Side-chain changes in a minibinder against bacterial ribosomal protein uL22

The target was the bacterial large ribosomal subunit protein uL22.

Target sequence: MKTYARLKNFGVPSLKVRRFASTIKGEPVDRSLAILQLQSSPTCQTLHKLLKSAIANAQNNNNLDPADLFVSNVMVDQGPTMKRIKPRARGRAFRIFKRSCHVTIELDVKPGSKSAAGSN

Starting minibinder sequence: SRREMMRALTISTQRMVFEEYKVDFDEEVLELNFERLLAYAEEEGPGVTYDEMEDFLIYAFEDTVEEMRNQ

This is the structural model for those sequences.
Amino acid sequence: MKTYARLKNFGVPSLKVRRFASTIKGEPVDRSLAILQLQSSPTCQTLHKLLKSAIANAQNNNNLDPADLFVSNVMVDQGPTMKRIKPRARGRAFRIFKRSCHVTIELDVKPGSKSAAGSN
Amino acid sequence: SRREMMRALTISTQRMVFEEYKVDFDEEVLELNFERLLAYAEEEGPGVTYDEMEDFLIYAFEDTVEEMRNQ
């Protein structure tokens, strides 16, 4: 049984989310929270909230201690096109397709921890 | 300057998109998307953030990738 939280239709470029995802993948959740909190980006604020939700799911649904958790994976999938941005350049209008993404943060139990019964 | 910062952001964003999609862009694409960024920032007003500008640029360069794949 996997512990996770998912955010659908996030209106931020998936490429940008993947950059932040790489900074927390494989890290203990305490460090991951600190990494995201130190960034001033609104994207990181949203990822911080999503990580907190994943931790709460682990605590509430699987009785896991956050001290034993790490971010095992962050999956970022391309979502639907949400809006077209039509700024002008030199008097010419053009279209920019705004693409959303879906983000999943998966947590797992650190190897060798007492909560390694995290088969929950 | 702000304009110089915006040009630097365009260059760094192009590099970011290249690393993800392995599509190199010629100088004309870079200059065009920089001009698009200037127009975008003017429409949004002085409150637009570099984070928002970066989002715009990522979408703009990704659209070029899509155009190239469709040809």
């Amino acid at each position: 049984m996997k512990t996770y939280a998912r955010l659908k239709n996030f209106g931020v470029p998936s490429l940008k989310v993947r950059r932040f995802a790489s900074t927390i993948k494989g890290e203990p959740v305490d460090r991951s929270l600190a990494i995201l909190q130190l960034q001033s980006s609104p994207t990181c604020q949203t990822l911080h909230k999503l990580l907190k939700s994943a931790i709460a799911n682990a605590q509430n649904n699987n009785n896991l201690d956050p001290a034993d958790l790490f971010v095992s994976n962050v999956m970022v999938d391309q979502g639907p096109t949400m809006k077209r941005i039509k700024p002008r350049a030199r008097g010419r209008a053009f279209r920019i397709f705004k693409r959303s993404c879906h983000v999943t943060i998966e947590l797992d139990v650190k190897p060798g921890s007492k909560s390694a019964a995290g088969s929950n | 300057s702000r304009r110089e910062m915006m040009r630097a952001l365009t260059i760094s964003t192009q590099r970011m998109v290249f690393e993800e999609y392995k599509v190199d862009f010629d100088e004309e694409v870079l200059e065009l998307n920089f001009e698009r960024l200037l127009a975008y920032a003017e429409e949004e007003g002085p409150g637009v953030t570099y984070d928002e500008m970066e989002d715009f640029l990522i979408y703009a360069f990704e659209d070029t990738v899509e155009e190239m794949r469709n040809q």

All structures and changes in binding were predicted computationally, and none was confirmed by measurement.

Variant 1. Predicted affinity for the target after E35D, in binder helix 2, was essentially unchanged. E35 had formed a salt bridge with target R90, whereas the shorter aspartate made no lasting contact. Some other contacts also lapsed, including the salt bridge from binder E20 to target R18. Neither ion pair appeared essential, and the starting design was retained.

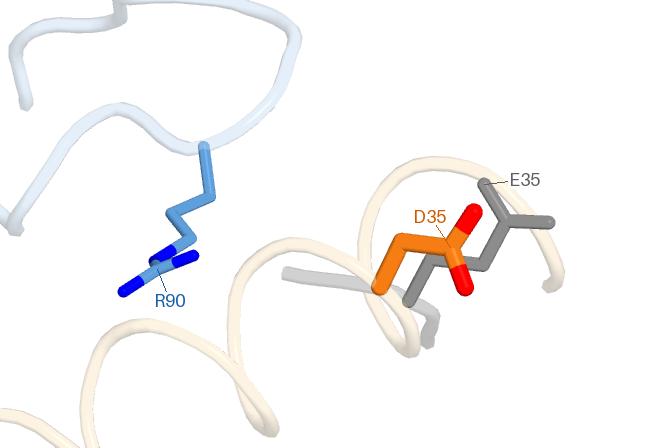
E35D near target R90, with the old side chain in gray, the new one in orange and target residues in blue. Throughout, dashed lines are the polar contacts of just the one model drawn; only those that persist from model to model count as bonds in the text.

Variant 2. The E35D+F56P variant was predicted to bind less well than the starting design. D35 again lost target R90. In binder helix 3, F56 had lain against target I85, P87, F94 and I96, and proline reached only the last two. The binder shifted, bringing more of helix 2 against target F94. Since E35D alone was neutral, the proline was the likely cause, as it removes an aromatic surface and tends to distort helices. The pair was dropped.

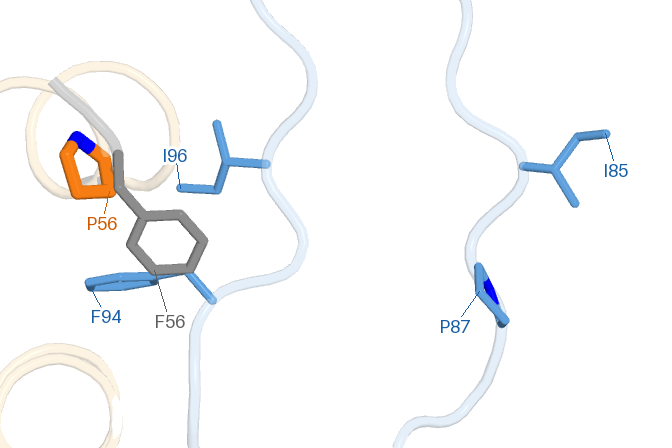
F56P with target I85, P87, F94 and I96.

Variant 3. Against the starting design, M16F was predicted to win on binding. This position in binder helix 1 touched L15 and R19 of a target helix both before and after the change. A rigid ring may cover the leucine and the aliphatic stem of the arginine better than flexible methionine does. The gain came despite the loss of the salt bridges from binder E20 and E35, and M16F was carried forward.

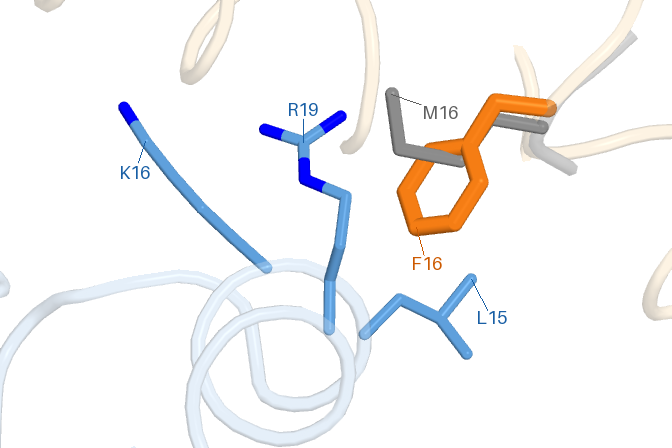
M16F with target L15, K16 and R19.

Variant 4. The modeled complex suggested that Y59W+D63N, both in binder helix 3, tightened binding relative to the best design so far. Y59 had touched target P13, I96, K98 and R99. Tryptophan kept P13, K98 and the hydrogen bond to the R99 backbone, and its larger ring extended to the loop residues G11 and V12. N63 gave up the aspartate's salt bridge with target R99 and rested against I96, while binder E66 replaced E62 as a partner for that arginine. The two effects could not be separated, and both changes were carried forward.

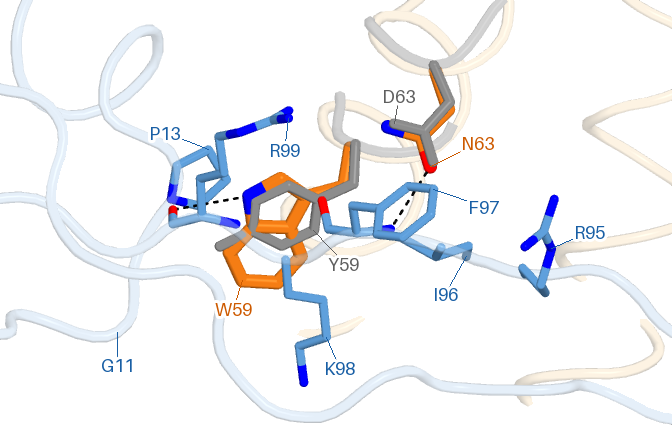
Y59W+D63N with target G11, P13 and R95 through R99.

Variant 5. Predicted affinity after F16M+W59Y was greatly reduced. These reversions left D63N as the only difference from the starting design. M16 still touched target L15 and R19, and Y59 returned to its earlier partners, losing G11 and V12. D63N alone thus did not sustain the gains, which pointed to one or both of the reverted residues. F16 and W59 were retained.

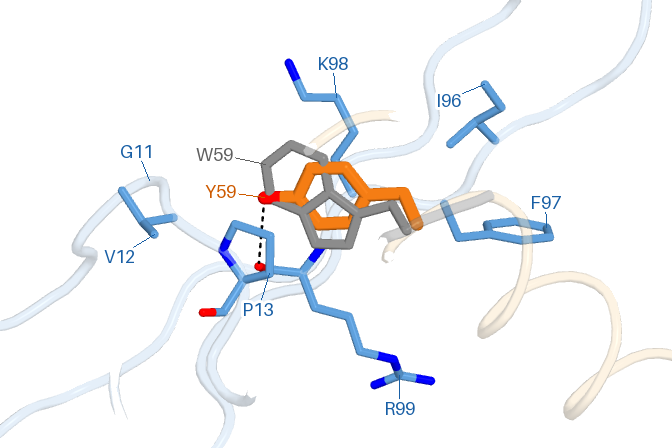
W59Y with target G11, V12, P13 and I96 through R99.

Variant 6. The V17E variant was expected to bind far more weakly than the best design so far. In binder helix 1, valine had rested against target L15, whereas glutamate formed a salt bridge with R19. Binder F16 also lost L15, and binder F56 lost target F94. The new ion pair apparently could not make up for the lost nonpolar cover of the leucine, and V17 was kept.

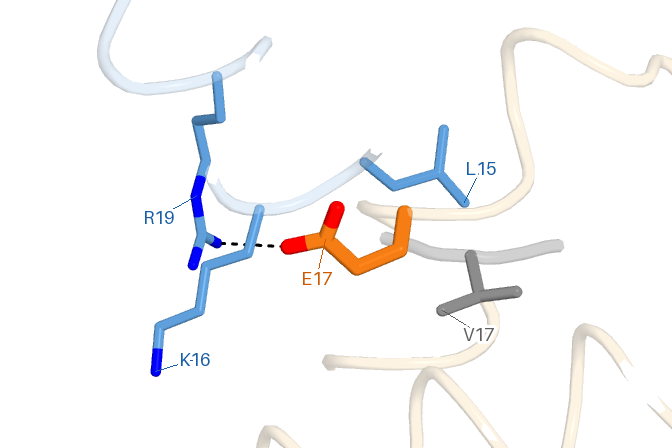
V17E with target L15, K16 and R19.

Variant 7. Against the best design so far, F16Y was a predicted tie. Tyrosine preserved the contacts with target L15 and R19 and added a hydrogen bond to the L15 backbone. The shared ring seemed to be what mattered, with the new bond perhaps only repaying the cost of removing water from the hydroxyl. F16 stayed.

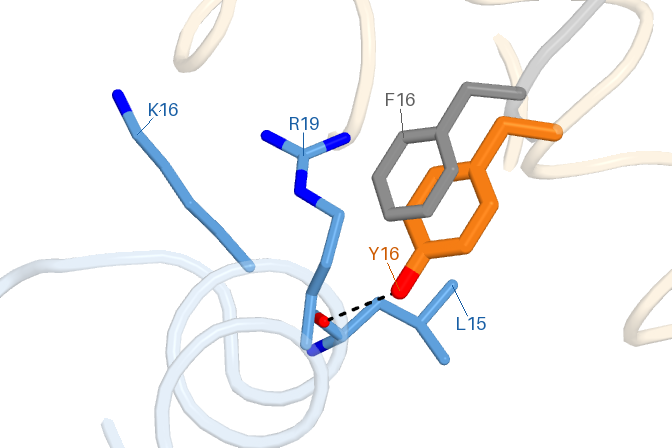
F16Y with target L15, K16 and R19.

Variant 8. The modeled complex suggested that W59I greatly loosened binding. Isoleucine touched target P13 and F97 but lost G11, V12, K98 and the hydrogen bond to the R99 backbone. Hydrophobicity alone seemed insufficient here, since a short, branched side chain can neither span these target segments nor donate a hydrogen bond. The change was discarded.

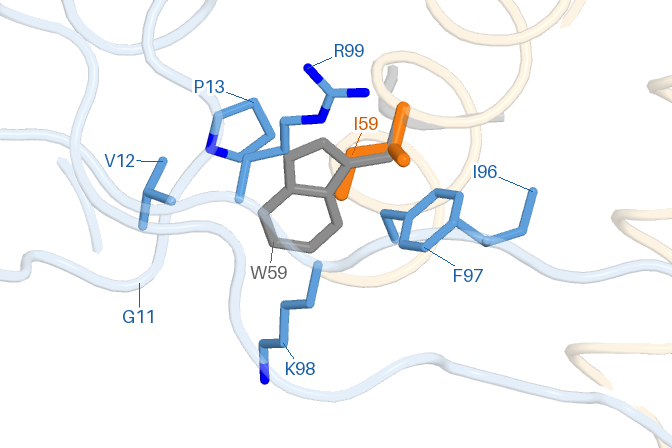
W59I with target G11, V12, P13 and I96 through R99.

Variant 9. Predicted affinity after F56W was improved. Tryptophan kept the contacts with target F94 and I96 and gave up P87, while binder N63 gained a contact with target F97. The contacts alone did not clearly explain the gain, but a broader ring may cover this nonpolar loop more fully, consistent with the poorer result for proline. F56W was carried forward.

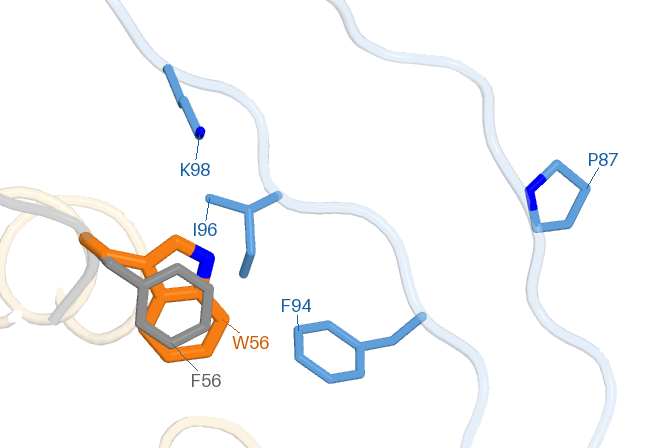
F56W with target P87, F94, I96 and K98.

Variant 10. The N33Y variant was predicted to bind less well than the best design so far. N33, in binder helix 2, had no persistent target contact, and tyrosine reached target F94. Binder F16 and A60 gained contacts with target K16 and I96, respectively, but binder V17 lost target L15. That loss may have outweighed the additions, though the cause was unclear. N33 was retained.

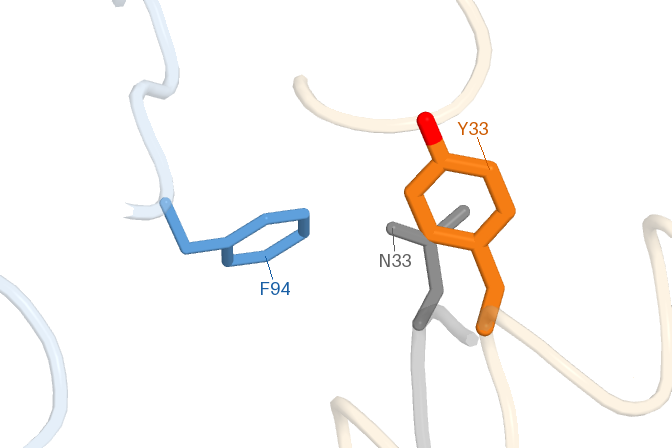
N33Y with target F94.

Variant 11. Against the best design so far, E66Y came out about level in predicted binding. The glutamate, late in binder helix 3, had paired with target R99, while tyrosine found no stable partner. Binder N63 also lost its contact with target F97. The salt bridge appeared dispensable, possibly because water competes for such charges, and the change was not adopted.

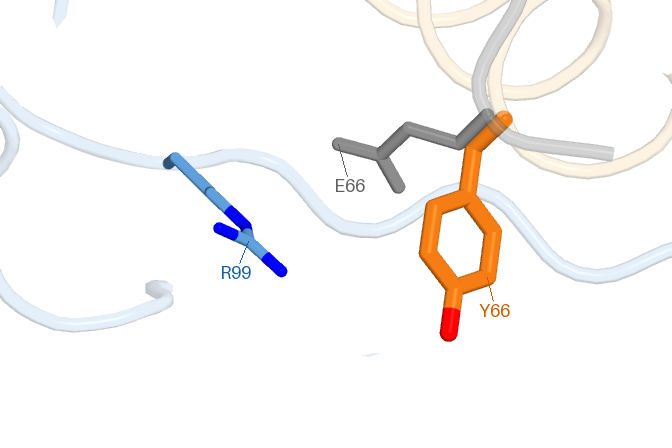
E66Y with target R99.

Variant 12. The modeled complex suggested that Q14M made little difference to binding. Neither glutamine nor methionine at this position in binder helix 1 engaged the target consistently, so the added hydrophobicity presumably had nothing to act on. Q14 remained.

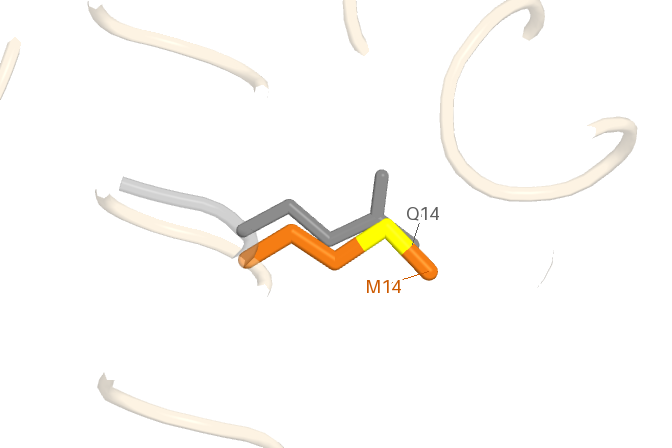
Q14M, with no target residue close enough to be drawn.

Variant 13. Predicted affinity after F16L+D51A was sharply reduced. Leucine touched target R19 but not L15, and binder V17 lost L15 as well. In binder helix 3, D51 had formed a salt bridge with target K16, a hydrogen bond with S41 and a contact with P42. Alanine kept only the backbone hydrogen bond to K16. Both the nonpolar patch and the polar network were depleted, so neither change could be blamed alone. Both were discarded.

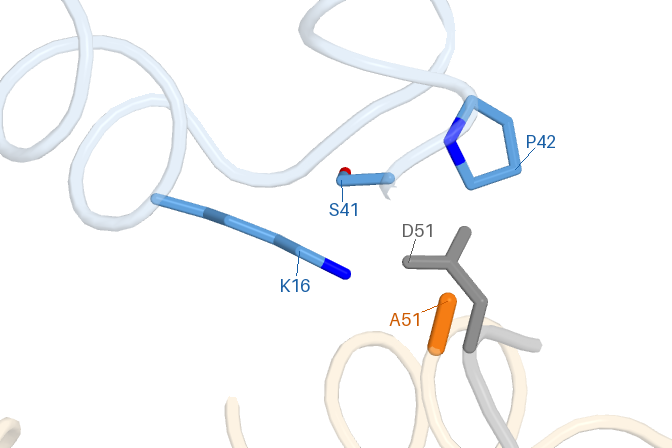
D51A with target K16, S41 and P42.

Variant 14. The I58W variant was predicted to bind much more weakly. Like the isoleucine, tryptophan at this position in binder helix 3 touched target P13, L15 and K16. However, binder F16 and V17 both lost target L15, and binder E54 lost its salt bridge with target R19. The bulky ring probably crowded a site that isoleucine already filled, pushing its neighbors away. I58 was kept.

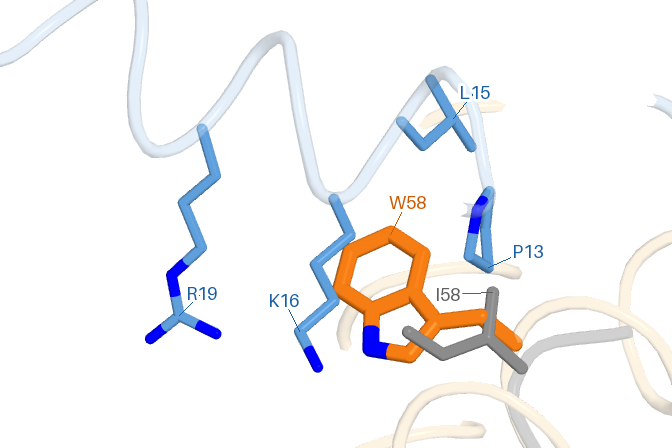
I58W with target P13, L15, K16 and R19.

Variant 15. Against the best design so far, F16D+E43W lost on predicted binding. D16 formed a salt bridge with target R19, but neither it nor binder V17 touched L15. In binder helix 2, W43 lay against target P87 and R88 in place of the glutamate's salt bridge with R88. Binder W59 also lost target M82, and binder E66 lost target R99. The exchange of nonpolar contact for charge resembled V17E, although F16D was not tested alone. The pair was dropped.

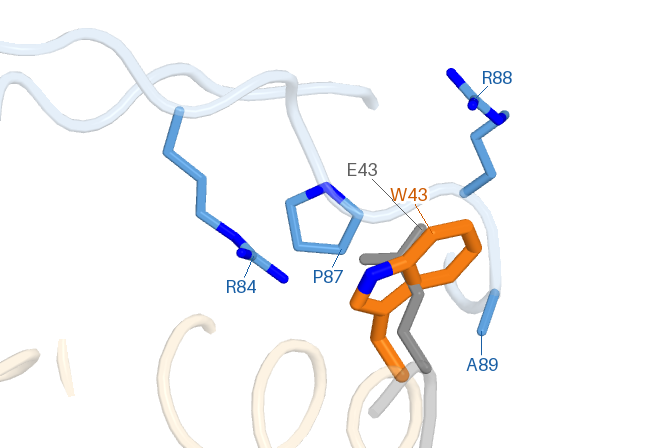
E43W with target R84, P87, R88 and A89.

Variant 16. The modeled complex suggested that F16L+E43L loosened binding. L16 again reached target R19 without touching L15, and L43 lost all regular contact with target R88. The salt bridge from binder E20 to target R18 returned but did not compensate. The decline was smaller than with F16L+D51A, hinting that binder D51 mattered more than E43. Neither change was kept.

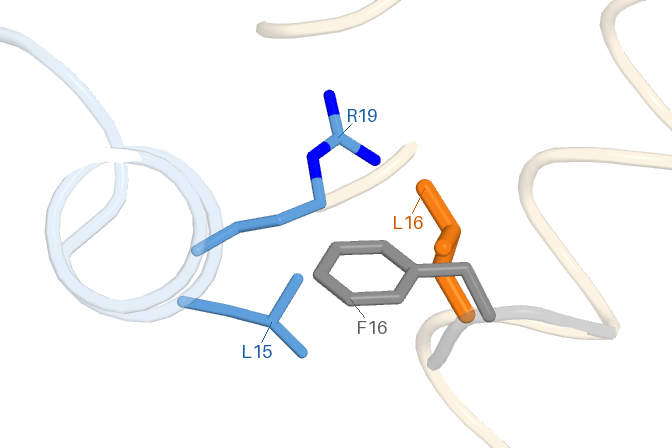
F16L with target L15 and R19.

Variant 17. Predicted affinity after D55Y was greatly reduced. In binder helix 3, aspartate had touched target P13 and formed a salt bridge with K16. Tyrosine touched target V12, P13 and K16 and hydrogen-bonded to T43, but could not keep that bridge. The salt bridges from binder D51 to target K16 and from binder E54 to target R19 also broke. The large neutral ring likely disrupted the acidic cluster around these basic residues, and D55 was retained.

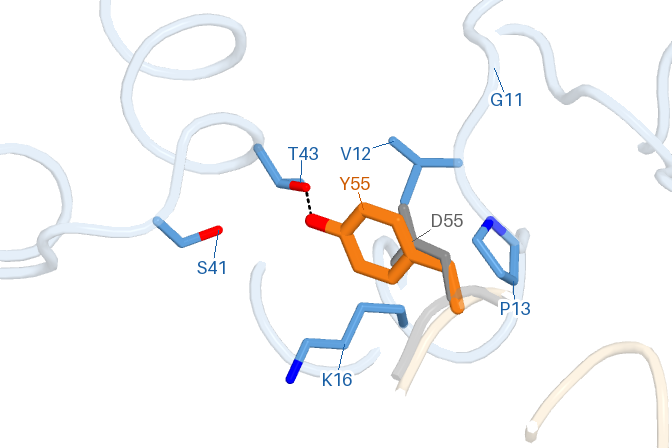
D55Y with target G11, V12, P13, K16, S41 and T43.

The best design overall was variant 9, which carried M16F+F56W+Y59W+D63N. It was predicted to bind far better than the starting design, and its interface was modeled with confidence.

Final minibinder sequence: SRREMMRALTISTQRFVFEEYKVDFDEEVLELNFERLLAYAEEEGPGVTYDEMEDWLIWAFENTVEEMRNQ

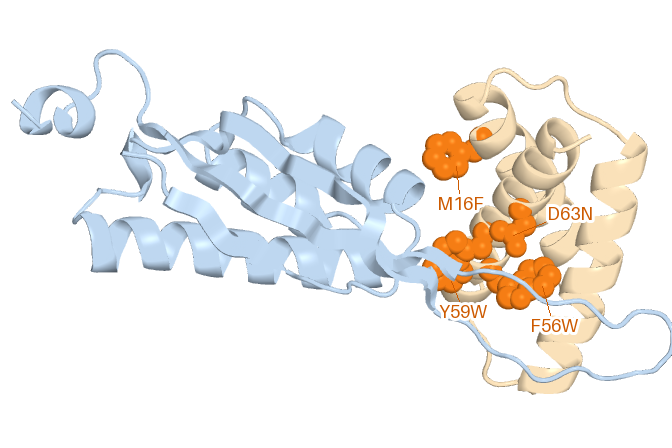
The final complex, with the target in pale blue, the binder in pale orange and the side chains that differ from the start as orange spheres.

The predictions favored a binder that covered the target's nonpolar patches with side chains of the appropriate size. Around target L15, this meant phenylalanine or tyrosine at binder position 16, a small nonpolar residue such as valine at 17 and isoleucine at 58. Tryptophan was favored at 56, against target F94 and I96, and at 59, where it spanned target G11 to P13, M82 and K98 and hydrogen-bonded to the R99 backbone. Binder N63 hydrogen-bonded to the target F97 backbone in the final model, but its own benefit was not established.

The predictions also favored an intact acidic cluster of binder D51, E54 and D55 facing target K16 and R19, with the most direct evidence for D55. The salt bridges from binder E20, E35 and E66 appeared optional, and the value of E43 remained unresolved. The changes to avoid were charged residues that uncovered target L15, large rings at binder positions 55 and 58, a short side chain at 59 and proline at 56. Extra contacts, as with N33Y and D55Y, brought no predicted advantage when established ones were lost.